User: An arginine sits on a strand of the bacterial response regulator SirA, in a site it shares with several acidic side chains. I have an 88-residue minibinder for that surface.

Target sequence: MEKVIVINNDRMGHGDERLGTRLMANFLSKLIDAELKPQMILLYNSGVKLAAKESPVLERLESLENIGVDIISCGTCVNFYGLADQIGAGRVTNMLEIVRVLTEAKATVTI

Starting binder: GYKERIFNAFSELYKKFPDYLEGLSFIRRLLAGKIKNEKVALSRTRSFEKEEQREAFAEFIRAFYAGDYEKALKAAEEFVRLAEKDLQ

Folding the sequences together gives this model.
Amino acid sequence: MEKVIVINNDRMGHGDERLGTRLMANFLSKLIDAELKPQMILLYNSGVKLAAKESPVLERLESLENIGVDIISCGTCVNFYGLADQIGAGRVTNMLEIVRVLTEAKATVTI
Amino acid sequence: GYKERIFNAFSELYKKFPDYLEGLSFIRRLLAGKIKNEKVALSRTRSFEKEEQREAFAEFIRAFYAGDYEKALKAAEEFVRLAEKDLQ
């Protein structure tokens, strides 16, 4: 496991909600075009909403998945938000894999 | 066809174990051709605790992407059998 980007909020950064929402969308768009990409994006807490079918950034995550970025969403978080069977990009995982990812990755970045 | 039978096998498993219902989203997307990268699909195996489950699921994925849907169905059914045994 080389590099993992962790996203634990449906907004990028603490502060203004509308700004954080725009930043997240822009970040994911630019990541699609970046020369180097993470091996994995890990979503937990409200970050799992980004991968849901109703997400305004779903297509961005689908594009990342299609070019080989592994996208995983915390199952406990998915259930909490009532998103069972609603994840449209990546896959739902458990704490076993999440612990492995976070302890085995050579680099993690939380945004 | 084989895709319908594959879906039905996983659907019956996940209905019995509601905490795994999120797994149907993955299967539905896979069968619809929405997961373009086989290595990304194979990474699903990391979520299973038992090595035999991981191996059976990997065989399912490899056979599916190879277009060998008969082999894929057999591997899916083996995975389901192993998962049901473990969850009893």
């Amino acid at each position: 496991m080389e590099k993992v980007i962790v996203i634990n909020n449906d907004r990028m950064g603490h502060g203004d909600e509308r700004l954080g929402t725009r930043l997240m969308a822009n970040f994911l768009s630019k990541l699609i075009d970046a020369e180097l990409k993470p091996q994995m994006i890990l979503l937990y807490n409200s970050g799992v909403k980004l991968a849901a079918k109703e997400s305004p950034v779903l297509e961005r995550l689908e594009s990342l998945e299609n070019i080989g970025v592994d996208i995983i969403s915390c199952g406990t978080c998915v259930n909490f938000y009532g998103l069972a069977d609603q994840i449209g990009a990546g896959r739902v995982t458990n704490m076993l894999e999440i612990v492995r990812v976070l302890t085995e990755a050579k680099a993690t970045v939380t945004i | 066809g084989y895709k319908e039978r594959i879906f039905n096998a996983f659907s019956e498993l996940y209905k019995k174990f509601p905490d795994y219902l999120e797994g149907l989203s993955f299967i539905r997307r896979l069968l619809a051709g929405k997961i373009k990268n086989e290595k990304v699909a194979l990474s699903r195996t990391r979520s299973f605790e038992k090595e035999e489950q991981r191996e059976a699921f990997a065989e399912f994925i490899r056979a599916f992407y190879a277009g060998d849907y008969e082999k894929a169905l057999k591997a899916a059914e083996e995975f389901v059998r192993l998962a049901e045994k473990d969850l009893q």

How do they meet?

Advisor: That arginine, SirA's Arg91, meets binder helix 3, while helix 2 forms salt bridges to target Asp85 and Glu65. Nothing here is measured in a lab: the structures are predicted, and every outcome is judged from those predictions.

User: Each round mutates the parent, the best binder so far. Do L24F, R46K and E49Q improve on the start?

Advisor: No, predicted binding declines. Binder Arg46 forms salt bridges with target Asp70 and Glu97, which lysine hardly reaches. That may be the cost, though Phe24 also loses a faint contact. Gln49 still rests against target Leu96.

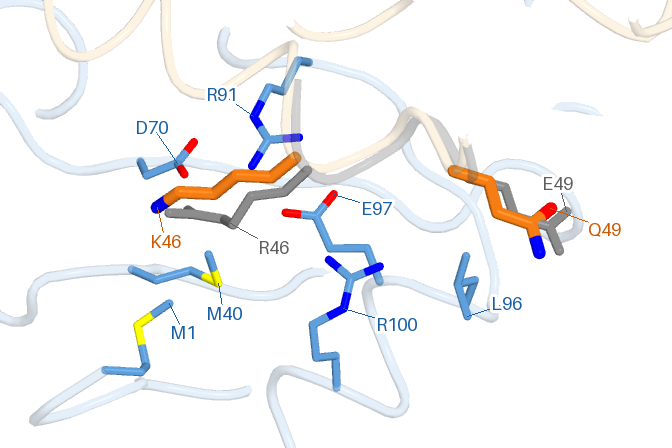
R46K and E49Q near target Asp70, Leu96 and Glu97, with old side chains gray, new ones orange and target residues blue. In every panel, a dashed line is a polar contact in that particular model; the text follows the consensus of the predictions, so the two can differ.

User: Is the L21E, K34V, R54N variant worse than the parent?

Advisor: Yes, far worse in the prediction, with no reliable placement. Binder Leu21 lies at the edge of target Asp85, so a glutamate there may be repelled, though the other mutations could contribute.

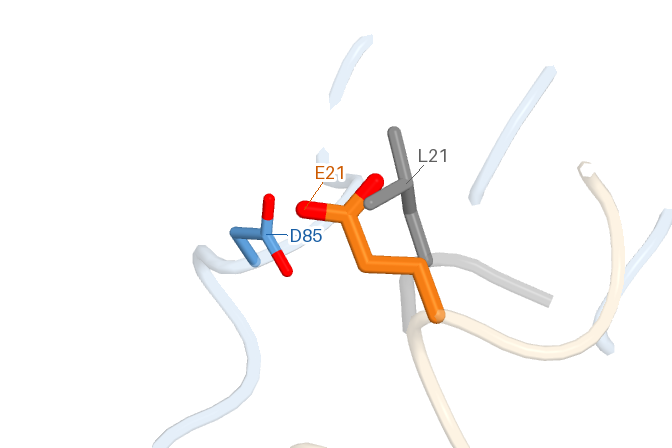
L21E beside target Asp85.

User: How would you describe the impact of E22A, F26L and R29K?

Advisor: Strongly negative, the prediction suggests, and the binding mode becomes uncertain. Binder Arg29 pairs with target Glu65 and hydrogen-bonds to the Gly88 and Gly90 backbones, a network lysine probably cannot span. Ala22 also cannot keep glutamate's bond to target Asn79.

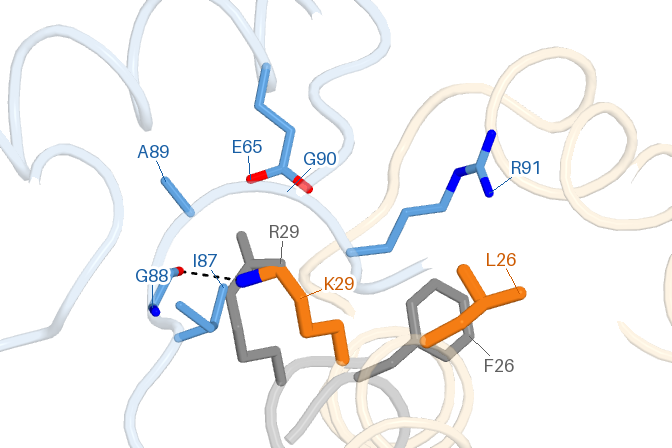
R29K and F26L near target Glu65, Gly88, Gly90 and Arg91.

User: Does it bind better with V40I, S43R and R44Y?

Advisor: Yes, it is predicted to bind far better, in a shifted pose, and becomes the parent. Binder Ile40 lies against target Glu65 and Asn66. Arg43 reaches the backbone of target Gly68, whereas serine bonded to Asp70 and Arg91. Tyr44 keeps the packing against target Arg91 and adds hydrogen bonds to Glu65 and the Gly90 backbone. No one mutation can be given the credit.

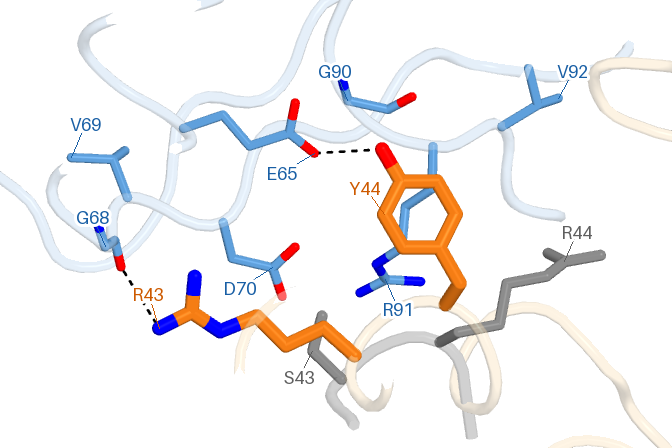
S43R and R44Y among target Glu65, Gly68, Asp70, Gly90 and Arg91.

User: Compared with this parent, do E22K, R28K and S47G improve binding?

Advisor: No, predicted binding falls sharply. Binder Ser47 hydrogen-bonds to target Arg91, Val92 and Asn94, which glycine only grazes. Lys22 loses glutamate's bond to target Val92, while Lys28 keeps the salt bridge to target Asp85. A looser hold on the strand is a plausible cause.

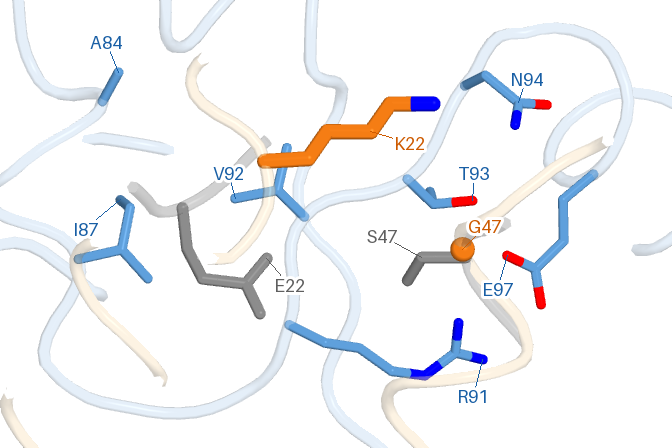
S47G and E22K near target Arg91, Val92 and Asn94.

User: Is the R28Q, K36E variant worse?

Advisor: Yes, it is predicted to be worse. Binder Gln28 gives up the salt bridge to target Asp85, whereas Glu36 keeps lysine's contacts with target Asn66. That points toward position 28 without isolating it.

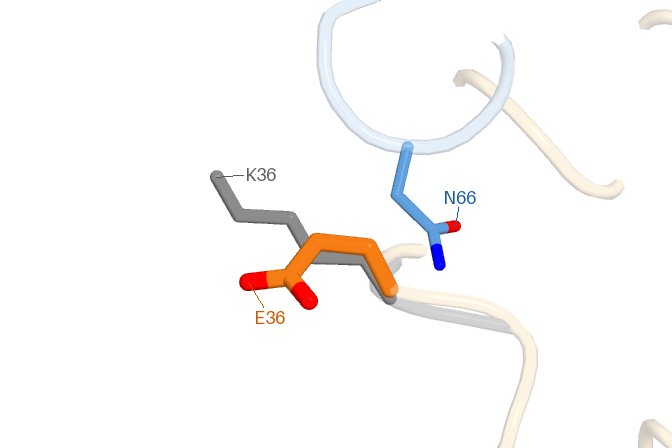
K36E beside target Asn66.

User: What is the impact of K36N and R43H?

Advisor: Very negative, as modelled. Binder His43 bonds to target Asp70 but loses arginine's bonds to Gly68 and Arg91, and the pose shifts. Asn36 still bonds to target Asn66, so histidine's shorter reach seems the likelier problem.

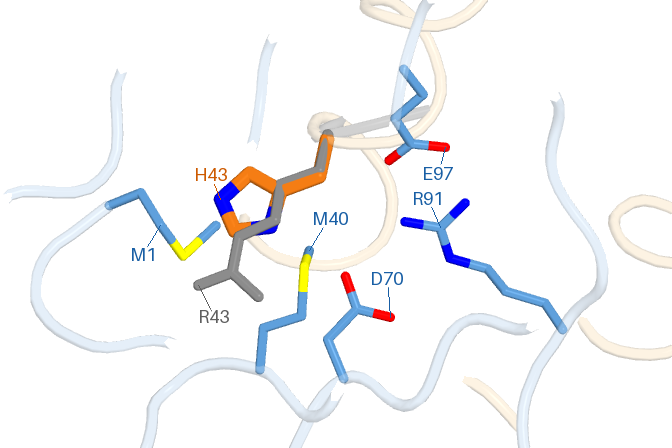
R43H near target Met1, Asp70 and Arg91, with the old binder laid onto the new pose.

User: Is binding better with L21M, R29H and K36E?

Advisor: No, it is predicted to be far worse, with no convincing complex. Histidine is short and mostly neutral, a poor substitute for binder Arg29 in its salt bridge to target Glu65. K36E has already appeared in a variant that still docks.

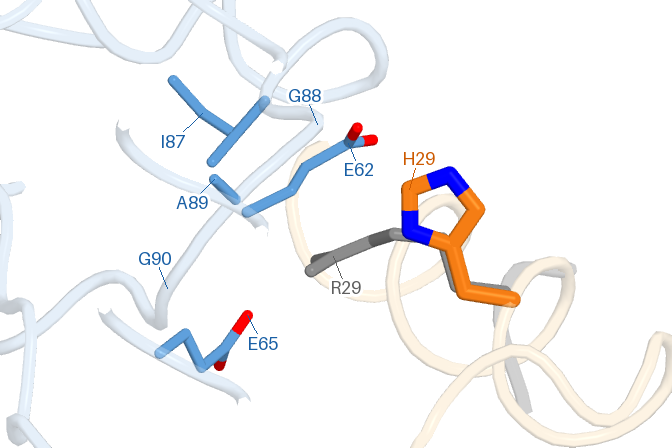
R29H near target Glu65 and Gly90, with the variant laid onto the parent's pose.

User: Do E49R and A63Y improve on the parent?

Advisor: No, predicted binding is on a par, so the parent stays. Binder Arg49 loses glutamate's packing against target Asn94, apparently at little cost, and position 63 makes no lasting contact either way.

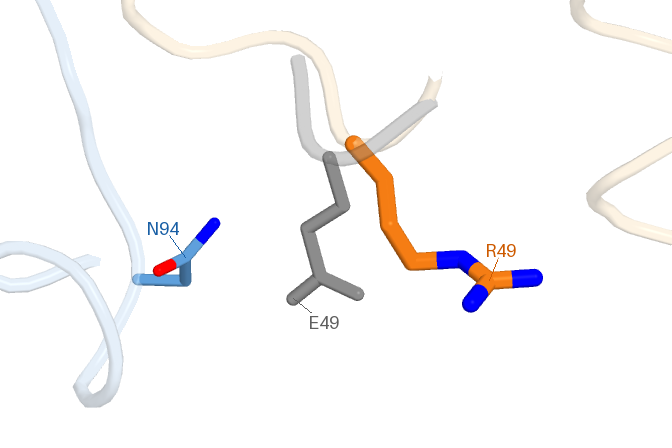
E49R beside target Asn94.

User: Is the D19G, L21N, Y44E variant worse?

Advisor: Yes, much worse by prediction, and it finds no dependable position. In the parent, Asp19 touches target Asn79 and Leu21 covers target Val92. Besides altering both, this round replaces binder Tyr44 with a negative charge near target Glu65, which may repel it.

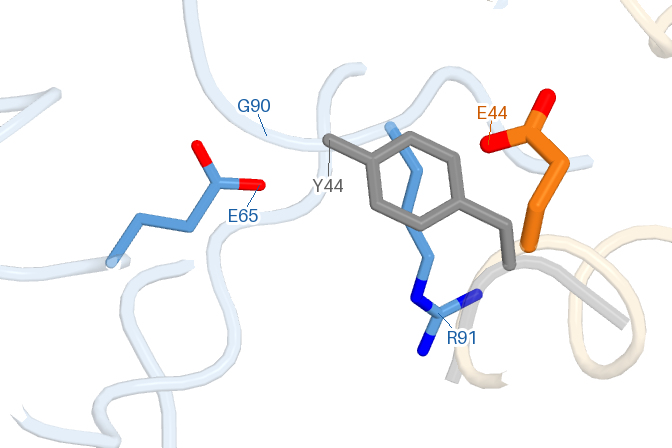
Y44E near target Glu65, Gly90 and Arg91.

User: What effect do I40H and S47W have?

Advisor: A strongly negative one is expected, with the docking unresolved. Tryptophan is probably too bulky for the spot where binder Ser47 bonds to the target strand, and histidine may not reproduce Ile40's fit against target Glu65 and Asn66.

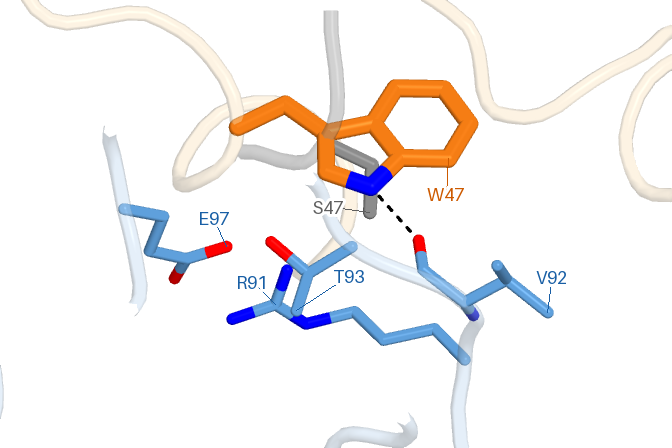
S47W near target Arg91, Val92 and Thr93.

User: Does it bind better with E22R, I40P and S47N?

Advisor: No, far worse as computed, without a trustworthy pose. Proline at 40 may distort binder helix 3, while Arg22 and Asn47 each replace a side chain that bonds to the backbone of target Val92.

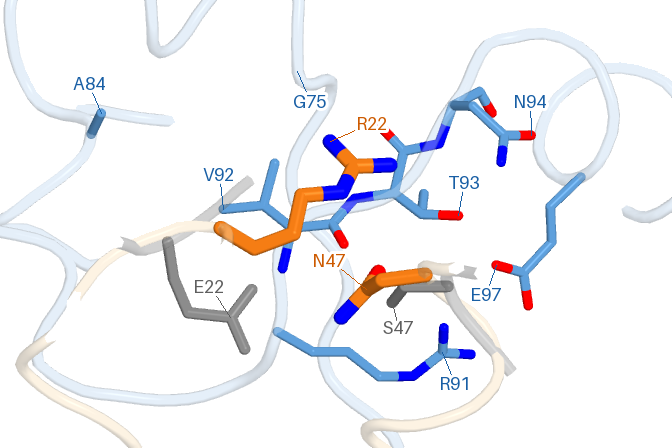
E22R and S47N near target Arg91, Val92 and Asn94, with the variant laid onto the parent's pose.

User: Against the parent, do E22L and R46Y improve binding?

Advisor: Yes, predicted binding improves, and both are carried forward. The contacts don't readily explain it: binder Leu22 loses the bond to target Val92, and Tyr46 loses the salt bridge to target Asp70. Removing a positive charge beside target Arg91 might help, as might new packing of binder Tyr14 and Ser25 against target Asp85.

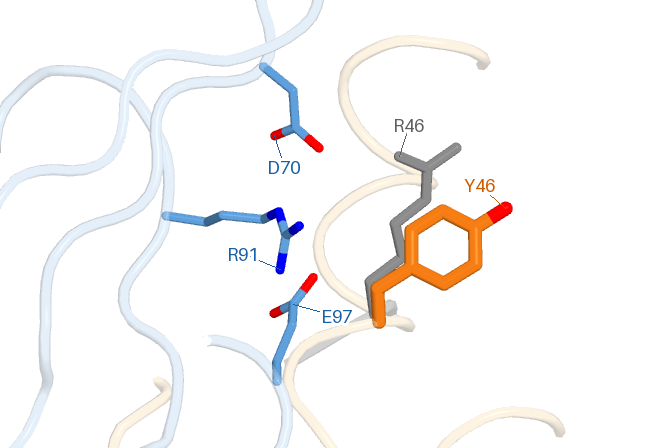
R46Y near target Asp70, Arg91 and Glu97.

User: Is the K36H, S47D variant worse than this parent?

Advisor: Yes, the prediction is far worse and settles on no clear arrangement. Aspartate might seem to suit target Arg91, but binder Ser47 also bonds to the backbone of target Val92, perhaps as a donor, a role aspartate cannot fill. His36 may also disturb the contact with target Asn66.

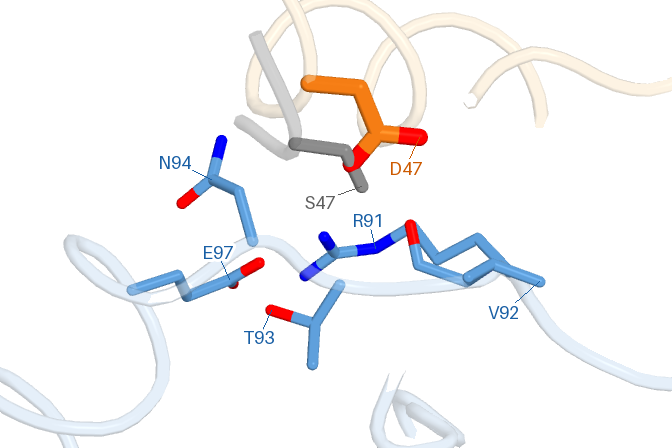
S47D near target Arg91, Val92 and Asn94.

User: How do S25A, R43K and E49R affect binding?

Advisor: Very negatively, as modelled. Binder Ala25 loses serine's bond to the backbone of target Ile87. Lys43 reaches the backbone of target Gly68 but, unlike arginine, not Val69. Arg49 lets go of target Asn94 and Leu96. These losses may add up.

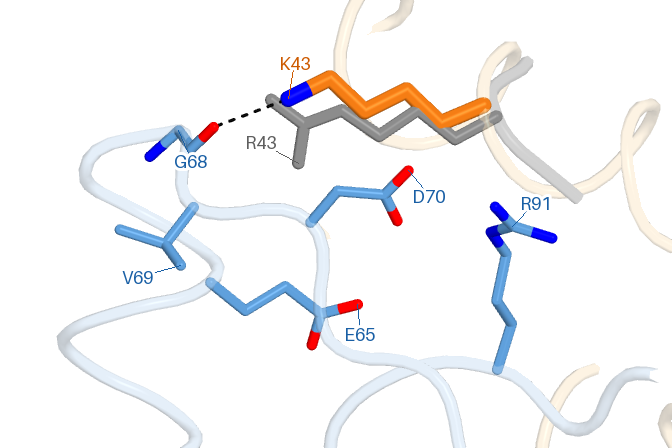
R43K near target Gly68, Val69 and Asp70.

User: Is binding better with L21M, R28A and S47L?

Advisor: No, it is expected to be far worse, and no credible pose emerges. Alanine cannot make binder Arg28's salt bridge to target Asp85, and leucine lacks Ser47's hydroxyl, so two polar anchors probably go together.

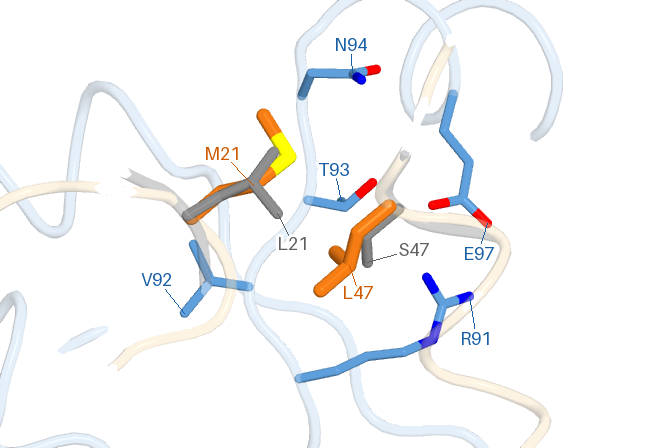
S47L and L21M near target Arg91, Val92 and Thr93, with the variant laid onto the parent's pose.

User: Do R43S, Y44R and Y46R improve on the parent?

Advisor: No, predicted binding drops steeply, leaving the placement uncertain. Serine is probably too short for binder Arg43's bonds to target Gly68 and Val69, and Arg44 and Arg46 put positive charges near target Arg91. Yet all three occur in the starting design, which does dock, so context seems to matter.

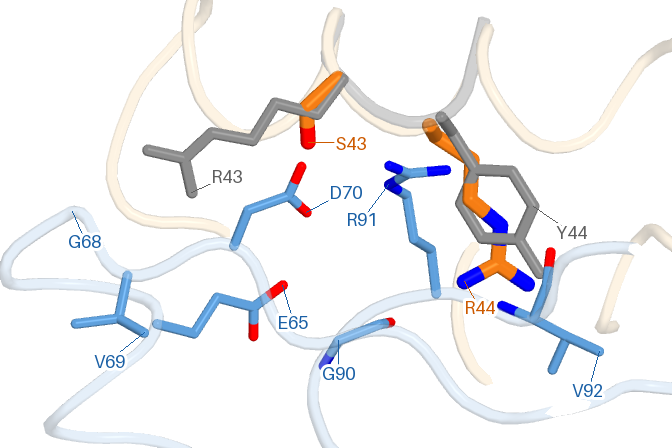
Y44R and R43S near target Gly68, Asp70 and Arg91, with the variant laid onto the parent's pose.

User: Is the L21I, L24K, K36R variant worse?

Advisor: No, they are predicted to be comparable, and the parent is kept. Binder Ile21 extends its packing from target Val92 to Thr93 and Asn94, and Arg36 adds a bond to target Asn66. Lys24 touches target Asp85, but lost backbone bonds to that residue and Asn79 may offset the gains.

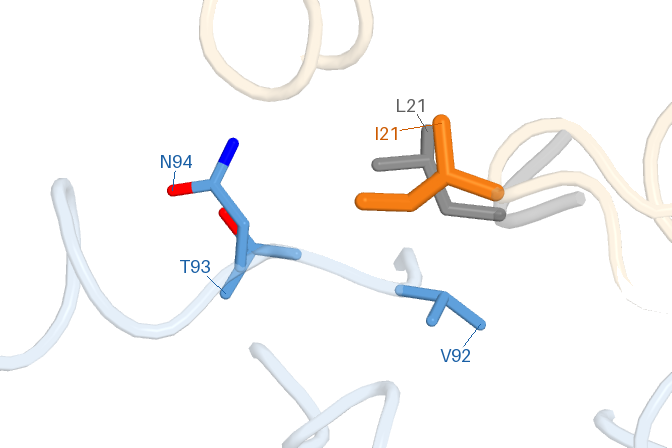
L21I near target Val92, Thr93 and Asn94.

User: What is the impact of D19N, L22F and I40A?

Advisor: Strongly negative, by prediction. Binder Ala40 loses most of isoleucine's packing against target Glu65 and Asn66, Asn19 loses a backbone bond to target Asn79, and Phe22 only brushes the target. The lost packing is one plausible cause.

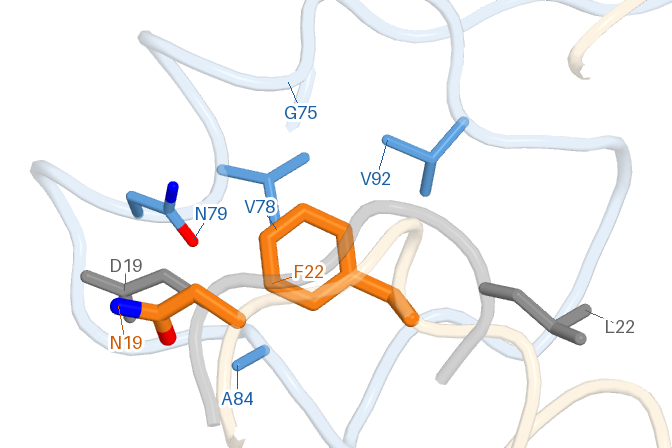
D19N and L22F near target Asn79, Ala84 and Val92.

User: Which design is best overall?

Advisor: The one carrying E22L, V40I, S43R, R44Y and R46Y, predicted to bind far better than the start, with a confidently modelled interface.

Final binder: GYKERIFNAFSELYKKFPDYLLGLSFIRRLLAGKIKNEKIALRYTYSFEKEEQREAFAEFIRAFYAGDYEKALKAAEEFVRLAEKDLQ

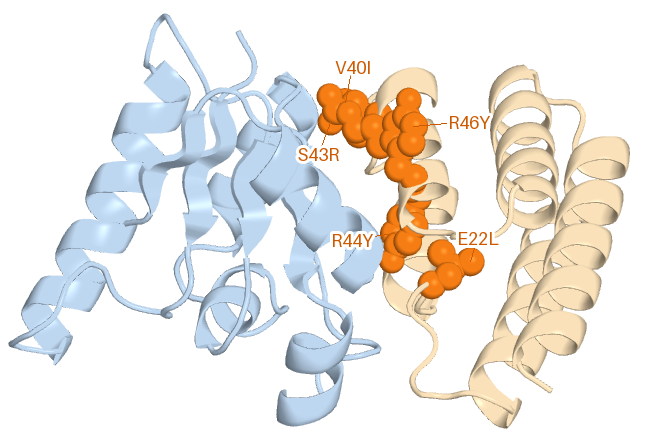
The final complex, with the target pale blue, the binder pale orange and side chains that differ from the start as orange spheres.

User: What does this target want from a binder?

Advisor: The predictions favor hydrogen bonds to SirA's exposed backbone, flanked by salt bridges. Mutations always come in groups here, so each preference is an inference.

On binder helix 3, they favor a branched hydrophobic Ile40 against target Glu65 and Asn66, a long Arg43 reaching target Gly68 and Val69, and an aromatic Tyr44 over target Arg91. Small, polar Ser47 fits against the target strand, and every variant replacing it fares far worse.

On helix 2, they favor Arg28 and Arg29 opposite target Asp85 and Glu65, with Ser25's hydroxyl at the backbone of target Ile87. Binder positions 22 and 46 do well as uncharged leucine and tyrosine despite little contact, and positions 21 and 36 accept the similar isoleucine and arginine.

The predictions argue against shortening binder Arg28, Arg29 or Arg43, even to lysine, against alanine, histidine or proline at 40, and against a charge at 44.